The target is a riboflavin kinase from Kitasatospora, or possibly one domain of it. The binding site combines a helical surface, neighboring strands and several loops, and the binder is a nanobody of 125 residues. Nothing here was measured experimentally; all structures and binding effects are computational predictions.

Target sequence: MAPDPGSDVPPPAIYSGWLTRPATGAVHRATISIGTNPTFEDGPQVHTEVYCHDTSDDLYGEHVALWFVARIRDTVRFASVDELLLAVEADVRRSEALLDSARGRRVLAAAAR

Starting nanobody: QVQLVESGGGSVQAGGSLRLSCAASGTLSGFIFLGWFRQAPGKEREGVAALVSFLPSAYYADSVKGRFTVSLDNAKNTVYLQMNSLKPEDTALYYCAAKEGRSGGGRPRFTPYYWGQGTQVTVSA

Folding the sequences together gives this model.
């Protein structure tokens, strides 16, 4: 999903958030990566990758909305797969905690409107 | 519960290319980690390349950056490792590995690795 000009995409980082699916009404717990990736012809583009904690459904091409709760960390380079996986597991656990927090619940209530 | 079967190993001269395949017995779309490890005789197993579901770029060990490419074909439930500009130092038993990010109850739990049996890659000078 590429952002439109003027969209409310937060700065590059790893985030906790909710994913909503208008087609089914489903809401999922998510860990979200926002990044910039130099492209070859069009300049830097914002890219968004999402891991839904509670579904393995293939969401490619589906219209979804993201509701950001909190920033978890900057993106970083990893020296090994072990470091990568420790960081990823920590990100998902921190996201779970943030989603269960008062802030996470307030964002969910706003998304459910 | 998922079985991973590697193929595509073999012998090649230095500078050559090989493409490894890892076929899964179930869907790969729910995995948090899909990747390749290798182990040379007398050395510890090392991570070579990996895809993590919410990260935009693949991970590569420094020793293989620019030469190896990992990719996923969800329709075929297959992970690939394209290996170009092979060196004798790349000689090893190559393993496909995966971790699920979901197990029972709907909350994330990362499983131990699912491992393939390995496929031998031998690069002669």
């Amino acid at each position: 999903m590429a952002p439109d000009p003027g969209s409310d995409v937060p700065p590059p980082a790893i985030y906790s958030g909710w994913l909503t699916r208008p087609a089914t009404g489903a809401v999922h717990r998510a860990t979200i990566s926002i990044g910039t990736n130099p492209t070859f012809e069009d300049g830097p583009q914002v890219h968004t990758e999402v891991y839904c904690h509670d579904t393995s459904d293939d969401l490619y091409g589906e219209h979804v909305a993201l509701w950001f709760v909190a920033r978890i960390r900057d993106t970083v380079r990893f020296a090994s797969v072990d470091e990568l996986l420790l960081a990823v597991e920590a990100d998902v656990r921190r996201s779970e905690a943030l989603l269960d927090s008062a802030r996470g619940r307030r964002v969910l209530a706003a998304a459910a409107r | 519960q998922v079985q991973l079967v590697e193929s595509g190993g073999g012998s090649v001269q230095a500078g050559g290319s090989l493409r490894l395949s890892c076929a899964a017995s179930g869907t790969l779309s729910g995995f948090i980690f899909l990747g390749w490890f290798r182990q040379a005789p007398g050395k510890e197993r090392e991570g070579v390349a990996a895809l993590v579901s919410f990260l935009p770029s693949a991970y590569y060990a420094d020793s293989v950056k620019g030469r190896f490419t990992v990719s996923l074909d969800n329709a075929k439930n297959t992970v690939y490792l394209q290996m170009n500009s092979l060196k004798p130092e790349d000689t090893a038993l190559y393993y496909c590995a995966a971790k699920e990010g979901r197990s029972g109850g709907g909350r994330p739990r990362f499983t131990p690795y699912y491992w393939g049996q390995g496929t031998q890659v031998t690069v002669s000078a």

Residues are numbered sequentially along each chain, not by an antibody scheme. The target's helical surface presents hydrophobic Val81, Leu84, Leu85, Val88 and Val92 beside acidic Glu89, Asp91 and Glu96, while its strands contribute Ile14, Thr31, Val50 and Tyr51. Every change is made in the nanobody, mostly in its binding loops, CDR1 to CDR3. Each variant is built on the running best, initially the starting design, and replaces it only by doing better.

Is binding lost with Gly30 to His in CDR1 and Tyr59 to Leu in CDR2? Yes, predicted binding declines. His30 adds a hydrogen bond to the backbone of target Thr55. Leu59 keeps target Leu84 and reaches Phe78, but gives up the tyrosine's contacts with Ser80 and Val81. Neither change can be blamed alone, and both are dropped.

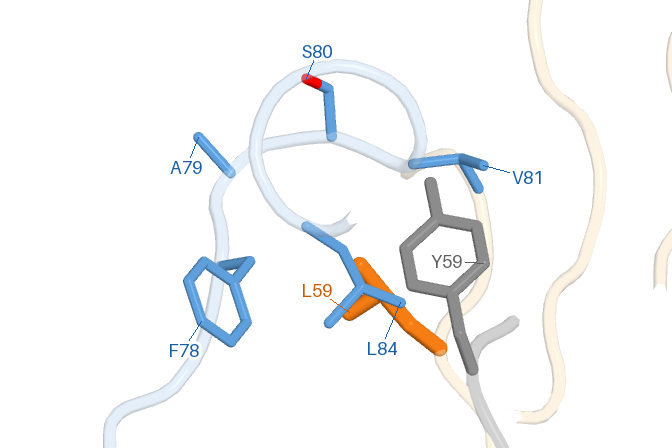
Tyr59 to Leu beside target Phe78, Ser80, Val81 and Leu84, with the old side chain gray, the new one orange and target residues blue. Dashes in these pictures mark polar contacts in a single prediction; only those that persist from model to model count as bonds in the text.

Does Gly101 to Asp in CDR3 cost us anything? Yes, binding is predicted to weaken. The glycine's backbone hydrogen bonds to target Tyr51, and the aspartate also bonds to that residue and lies against it. Binder Phe54, however, loses target Val92. A carboxylate may be poorly suited to this partly hydrophobic, partly acidic area.

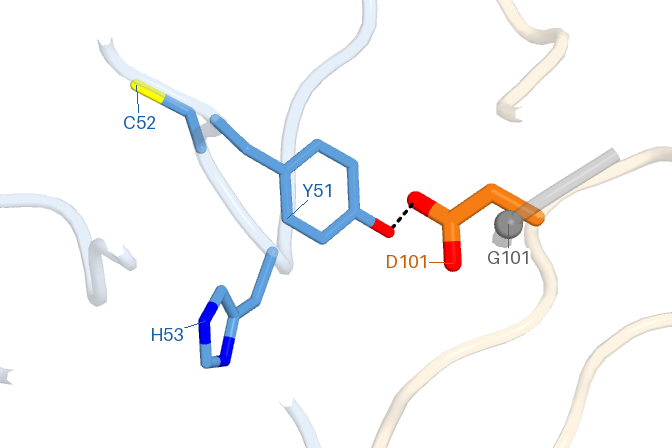
Gly101 to Asp near target Tyr51, Cys52 and His53.

Would a variant with Phe33 to Ala in CDR1 and Pro56 to Gly in CDR2 be a stronger or a weaker candidate? Neither; it seems equivalent in the model. Phe33 covers target Val81 and Leu85, whereas alanine only grazes Leu85, and position 56 makes little contact either way. Binder Phe37 moves from target Val81 to Leu85, perhaps compensating. The starting design stays.

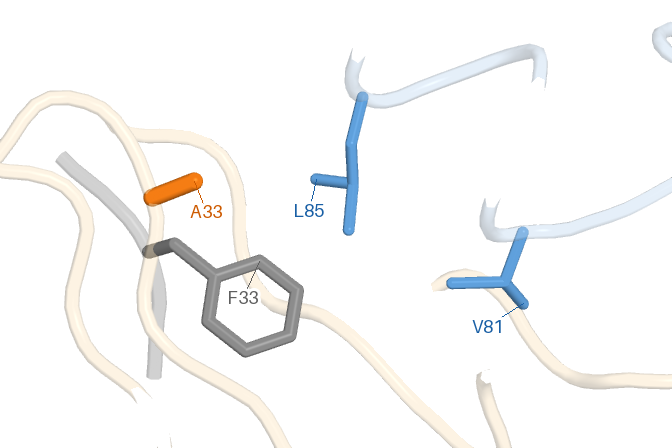
Phe33 to Ala beside target Val81 and Leu85.

Can Ile32 to Arg in CDR1 be regarded as beneficial? No, it is predicted to be detrimental. Arginine keeps the isoleucine's contacts with target Tyr51 and Val88 and adds Val92, but binder Phe33 and Phe37 both lose target Val81. A long, charged side chain probably fits badly among these nonpolar surfaces.

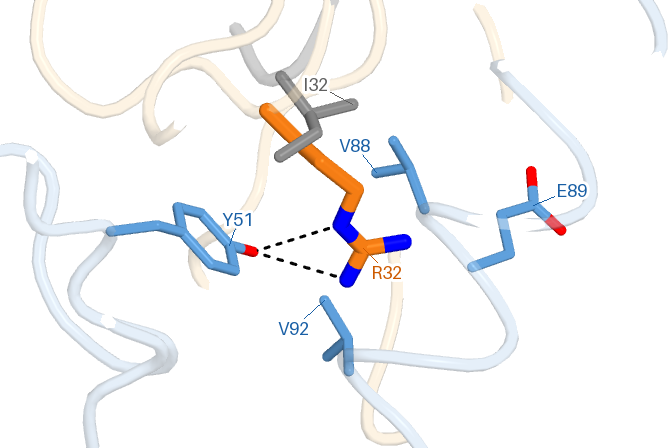
Ile32 to Arg among target Tyr51, Val88, Glu89 and Val92.

In which direction does Gly101 to Phe shift affinity? Upward; predicted affinity rises. The glycine's backbone bond to target Tyr51 gives way to a ring that lies against Tyr51, His53, Val92 and Glu96, and the backbone of binder Gly30 now bonds to Tyr51. The ring plausibly fills space between strand and helix that glycine leaves open. This variant becomes the running best.

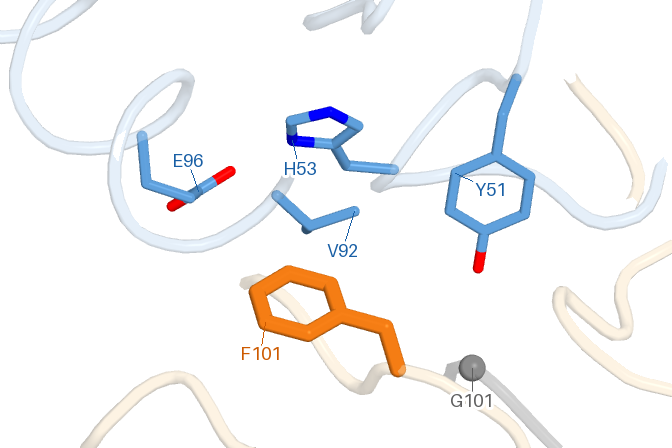
Gly101 to Phe among target Tyr51, His53, Val92 and Glu96.

Is binding lost with Tyr59 to Leu on its own? No, it is preserved in the prediction. In the running best, the tyrosine rests only on target Leu84, while leucine also meets Phe78, Ser80 and Val81. The wider contact brings no advantage, so Tyr59 stays. His30 may have been the earlier pair's problem, though the background now differs.

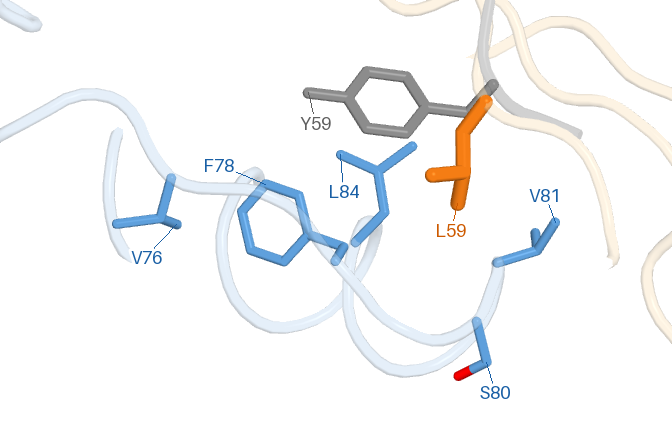
Tyr59 to Leu beside target Phe78, Ser80, Val81 and Leu84.

Does Phe54 to Tyr in CDR2 cost us anything? No, it gains predicted binding. Both rings nestle among target Ile14, Thr31, Val50, Tyr51, Val88 and Asp91, but the tyrosine's hydroxyl adds a hydrogen bond to Asp91. Supplying a polar partner without disturbing the ring's fit likely explains the gain. Tyr54 joins the running best.

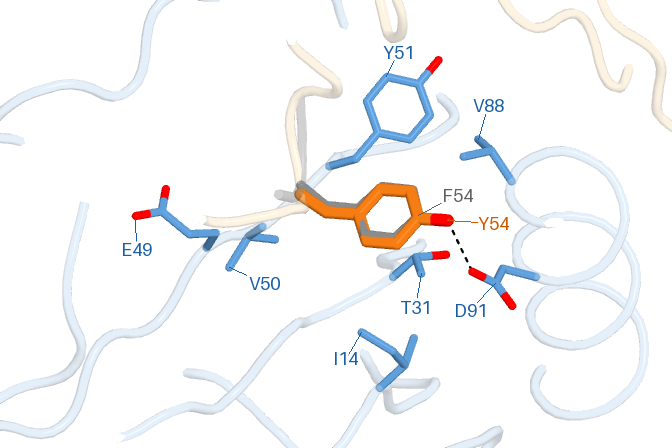
Phe54 to Tyr among target Ile14, Thr31, Val50, Tyr51, Val88 and Asp91.

Would a variant with Ile32 to Val in CDR1 and Ala58 to Pro in CDR2 be stronger or weaker? Stronger, the model suggests. Valine touches target Tyr51 and Val88 just as isoleucine does, and position 58 has no lasting target contact before or after. Elsewhere, binder Gly30 regains a backbone bond to target Tyr51 that lapsed with Tyr54, while binder Ser103 and Phe110 pick up target Asp54 and Arg93, respectively. This variant cannot divide the credit, and both changes enter the running best.

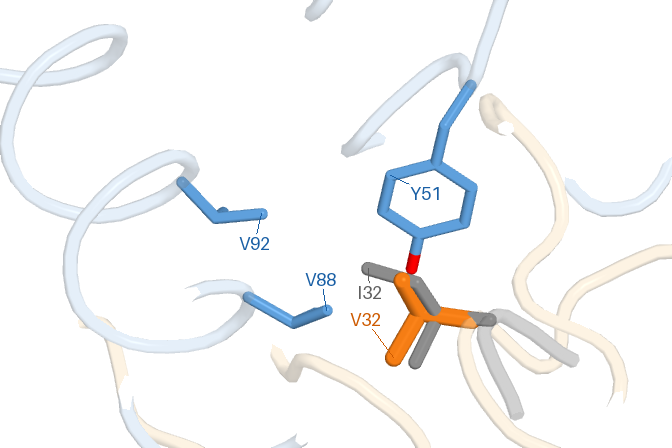
Ile32 to Val beside target Tyr51, Val88 and Val92.

Can Tyr54 to Asn be regarded as beneficial? No, it is predicted to be severely detrimental. The model no longer places the nanobody reliably, so there are no new contacts to read. Asparagine can hydrogen bond, but presumably cannot replace a ring spanning the target's strands and helix.

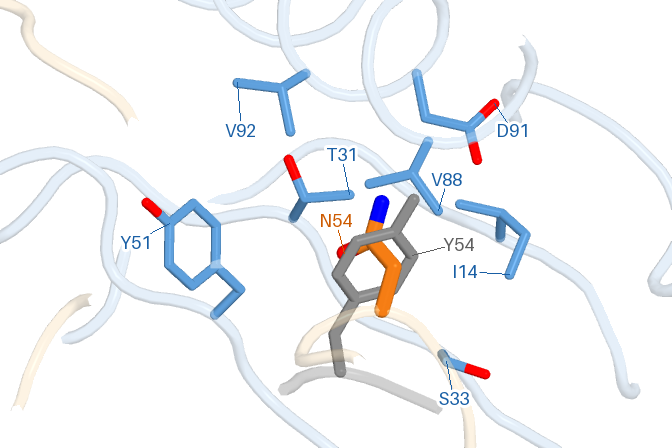
Tyr54 to Asn with target Ile14, Thr31, Tyr51, Val88 and Asp91.

Which way does Val32 to Pro move affinity? Neither way; predicted affinity is about unchanged. Proline keeps target Tyr51 but lets go of Val88, and binder Gly30 loses its backbone bond. Another compact, nonpolar residue appears acceptable here, but Val32 remains.

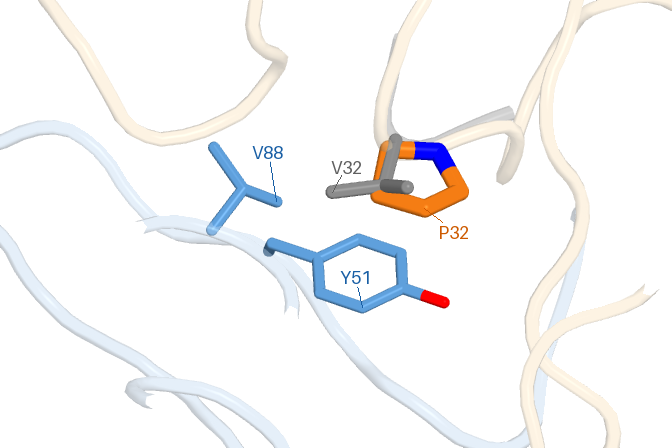
Val32 to Pro beside target Tyr51 and Val88.

Is binding lost with Leu55 to Lys in CDR2? Yes, modelled binding declines. Leucine only brushes target Ile14, Ser33, Glu49 and Leu84. Lysine settles against Leu84 but brings its positive charge close to target Arg73, and that repulsion is the likely penalty.

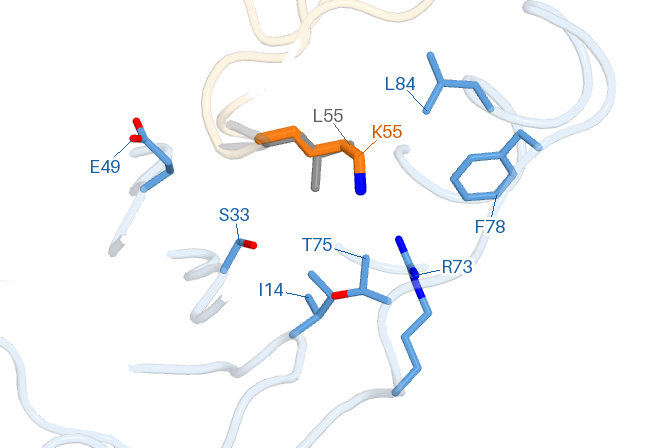
Leu55 to Lys near target Glu49, Arg73 and Leu84.

Do Phe110 to Gly and Tyr113 to Asn, both in CDR3, cost us anything? No cost; predicted binding holds. The phenylalanine's contacts with target Glu89, Val92 and Arg93 are replaced by a backbone hydrogen bond to Glu89. Asn113 leaves target Leu85, which binder Pro112 now covers. The loop seems able to compensate, but with no gain the pair is set aside.

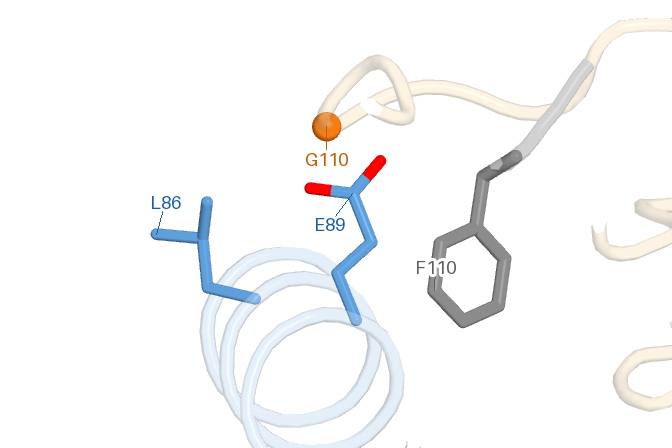
Phe110 to Gly near target Leu86 and Glu89, with the old binder laid onto the new pose.

Would the Phe101 to His variant be a stronger or a weaker candidate? Weaker, by the prediction. Histidine still meets target Tyr51, His53 and Val92, and forms a hydrogen bond to Glu96, which phenylalanine simply rests against. That bond evidently does not make up for a smaller, more polar ring.

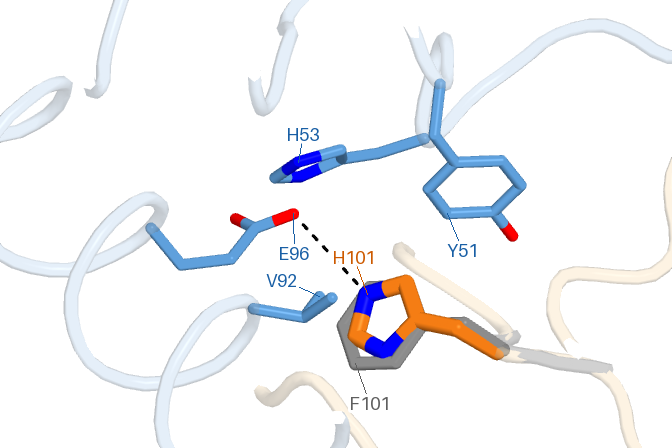
Phe101 to His among target Tyr51, His53, Val92 and Glu96.

Can Val52 to Leu in CDR2 be regarded as beneficial? No, predicted binding falls sharply. Both side chains contact target Leu84 and Val88, but binder Val32 now loses Val88, and binder Gly30 its bond to target Tyr51. The contacts hardly explain so large a drop; leucine may crowd a tight space.

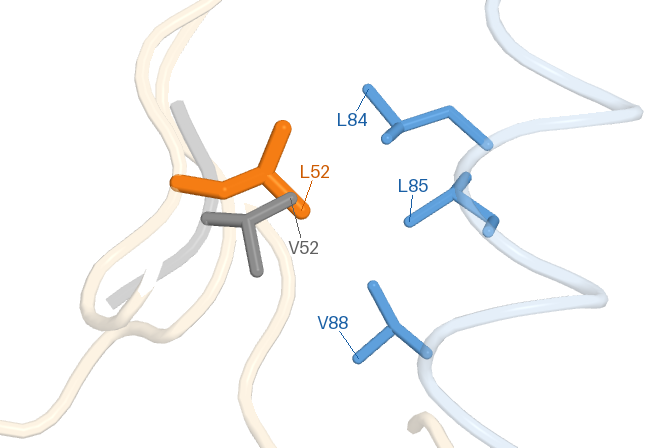
Val52 to Leu beside target Leu84, Leu85 and Val88.

In which direction does Tyr54 to Trp shift affinity? Downward; predicted affinity drops. Tryptophan keeps target Tyr51 and Val88 and adds Glu49, but loses Ile14, Thr31, Val50 and the bond to Asp91. The whole nanobody shifts, and its Val32 comes away from target Tyr51 and Val88. The double ring is probably too large for this pocket.

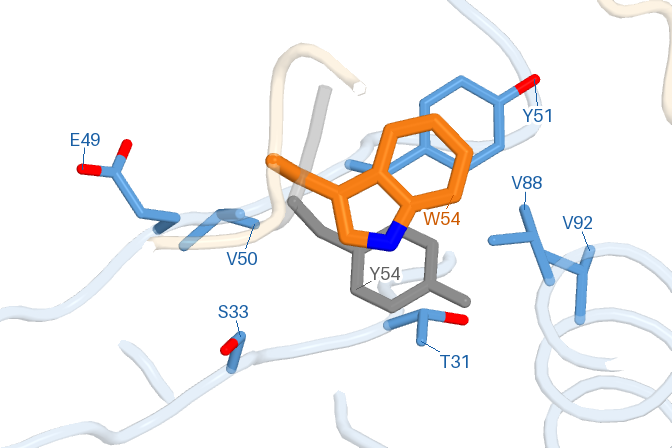
Tyr54 to Trp near target Thr31, Glu49, Val50, Tyr51 and Val88.

Is binding lost with Phe101 to Trp? No, modelled binding is preserved. Tryptophan retains the phenylalanine's contacts, reaches target Arg93, and hydrogen bonds to target Glu96 and, through its backbone, Tyr51. There appears to be room for a larger ring but no reward, so Phe101 stays.

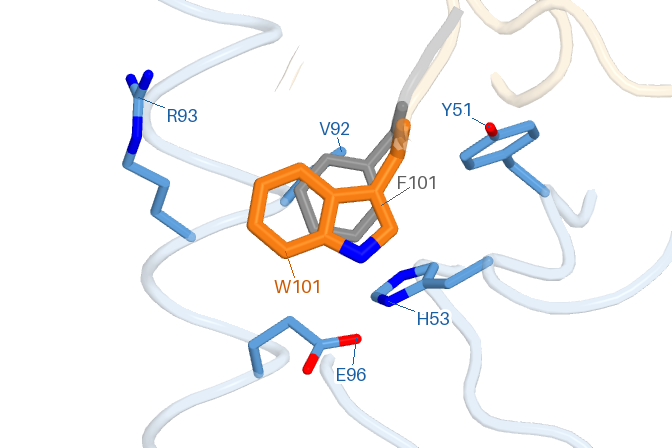
Phe101 to Trp among target Tyr51, His53, Val92, Arg93 and Glu96.

Does Val32 to Ile cost us anything? Yes, some predicted binding is lost. Either residue touches target Tyr51 and Val88, but with isoleucine, binder Ser103 loses target Asp54 and binder Phe110 loses target Arg93. Since Pro58 is still present, this reversal isolates a benefit of valine, whose smaller size may let the loops seat better.

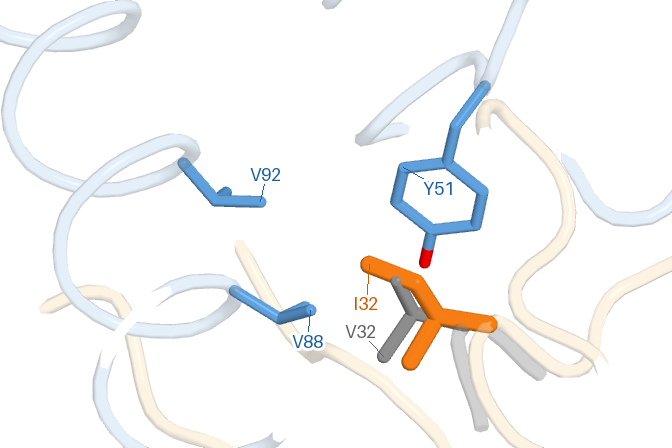
Val32 to Ile beside target Tyr51, Val88 and Val92.

Would Ser103 to Asn in CDR3 make a stronger or a weaker candidate? Neither; the two are predicted to be about equivalent. Serine lies against target His53 and Asp54, while asparagine instead hydrogen bonds to target Glu96. The exchange looks even, and Ser103 is kept.

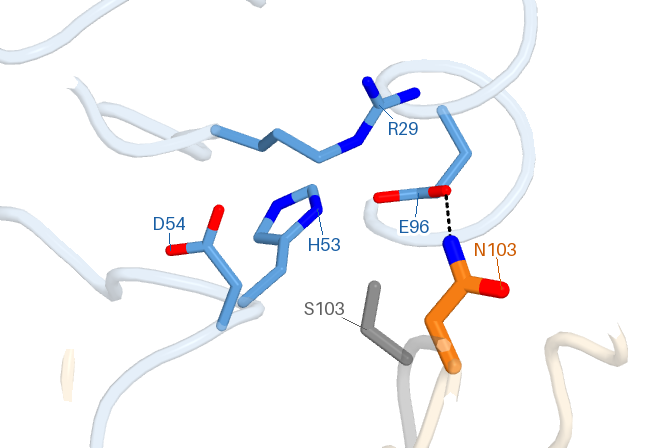
Ser103 to Asn near target His53, Asp54 and Glu96.

Can Ser29 to Thr in CDR1 be regarded as beneficial? No, it is inconsequential in the prediction. Both residues rest on target Ser56, so the extra methyl group finds no new partner, and binder Ser103 loses target Asp54. Ser29 stays.

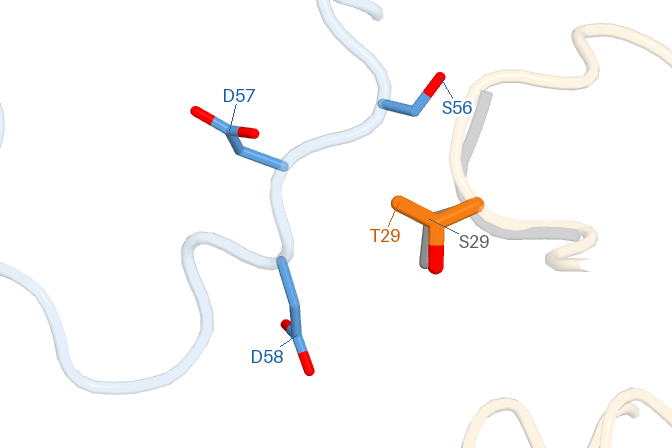
Ser29 to Thr beside target Ser56, Asp57 and Asp58.

The best design overall carries Ile32 to Val, Phe54 to Tyr, Ala58 to Pro and Gly101 to Phe. It is predicted to bind far better than the start, with a confidently modelled interface.

Final nanobody: QVQLVESGGGSVQAGGSLRLSCAASGTLSGFVFLGWFRQAPGKEREGVAALVSYLPSPYYADSVKGRFTVSLDNAKNTVYLQMNSLKPEDTALYYCAAKEFRSGGGRPRFTPYYWGQGTQVTVSA

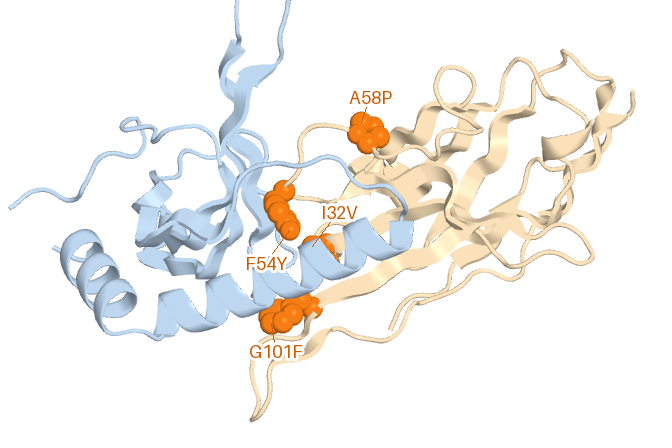
The final complex, with the target pale blue, the binder pale orange and side chains that differ from the start as orange spheres.

The predictions favor two aromatic anchors between the target's strands and helix. Binder position 54 does best with tyrosine, which fits among target Ile14, Thr31, Val50, Tyr51 and Val88 and bonds to Asp91; asparagine and tryptophan both fare worse. Binder position 101 wants a large, mostly nonpolar ring, phenylalanine or tryptophan, against target Tyr51, His53, Val92 and Glu96.

Around these anchors, the predictions favor compact side chains: valine at binder position 52 against target Leu84 and Val88, and valine or proline at binder position 32 against target Tyr51. Binder positions 29, 59 and 103 tolerate the changes tried singly, as do the pairs 33 with 56 and 110 with 113, while Pro58's own contribution is unresolved. The things to avoid are extra bulk at binder positions 32 and 52, a positive charge at 55 near target Arg73, and aspartate or histidine at 101, where a hydrogen bond appears to be no substitute for a well-fitting nonpolar surface.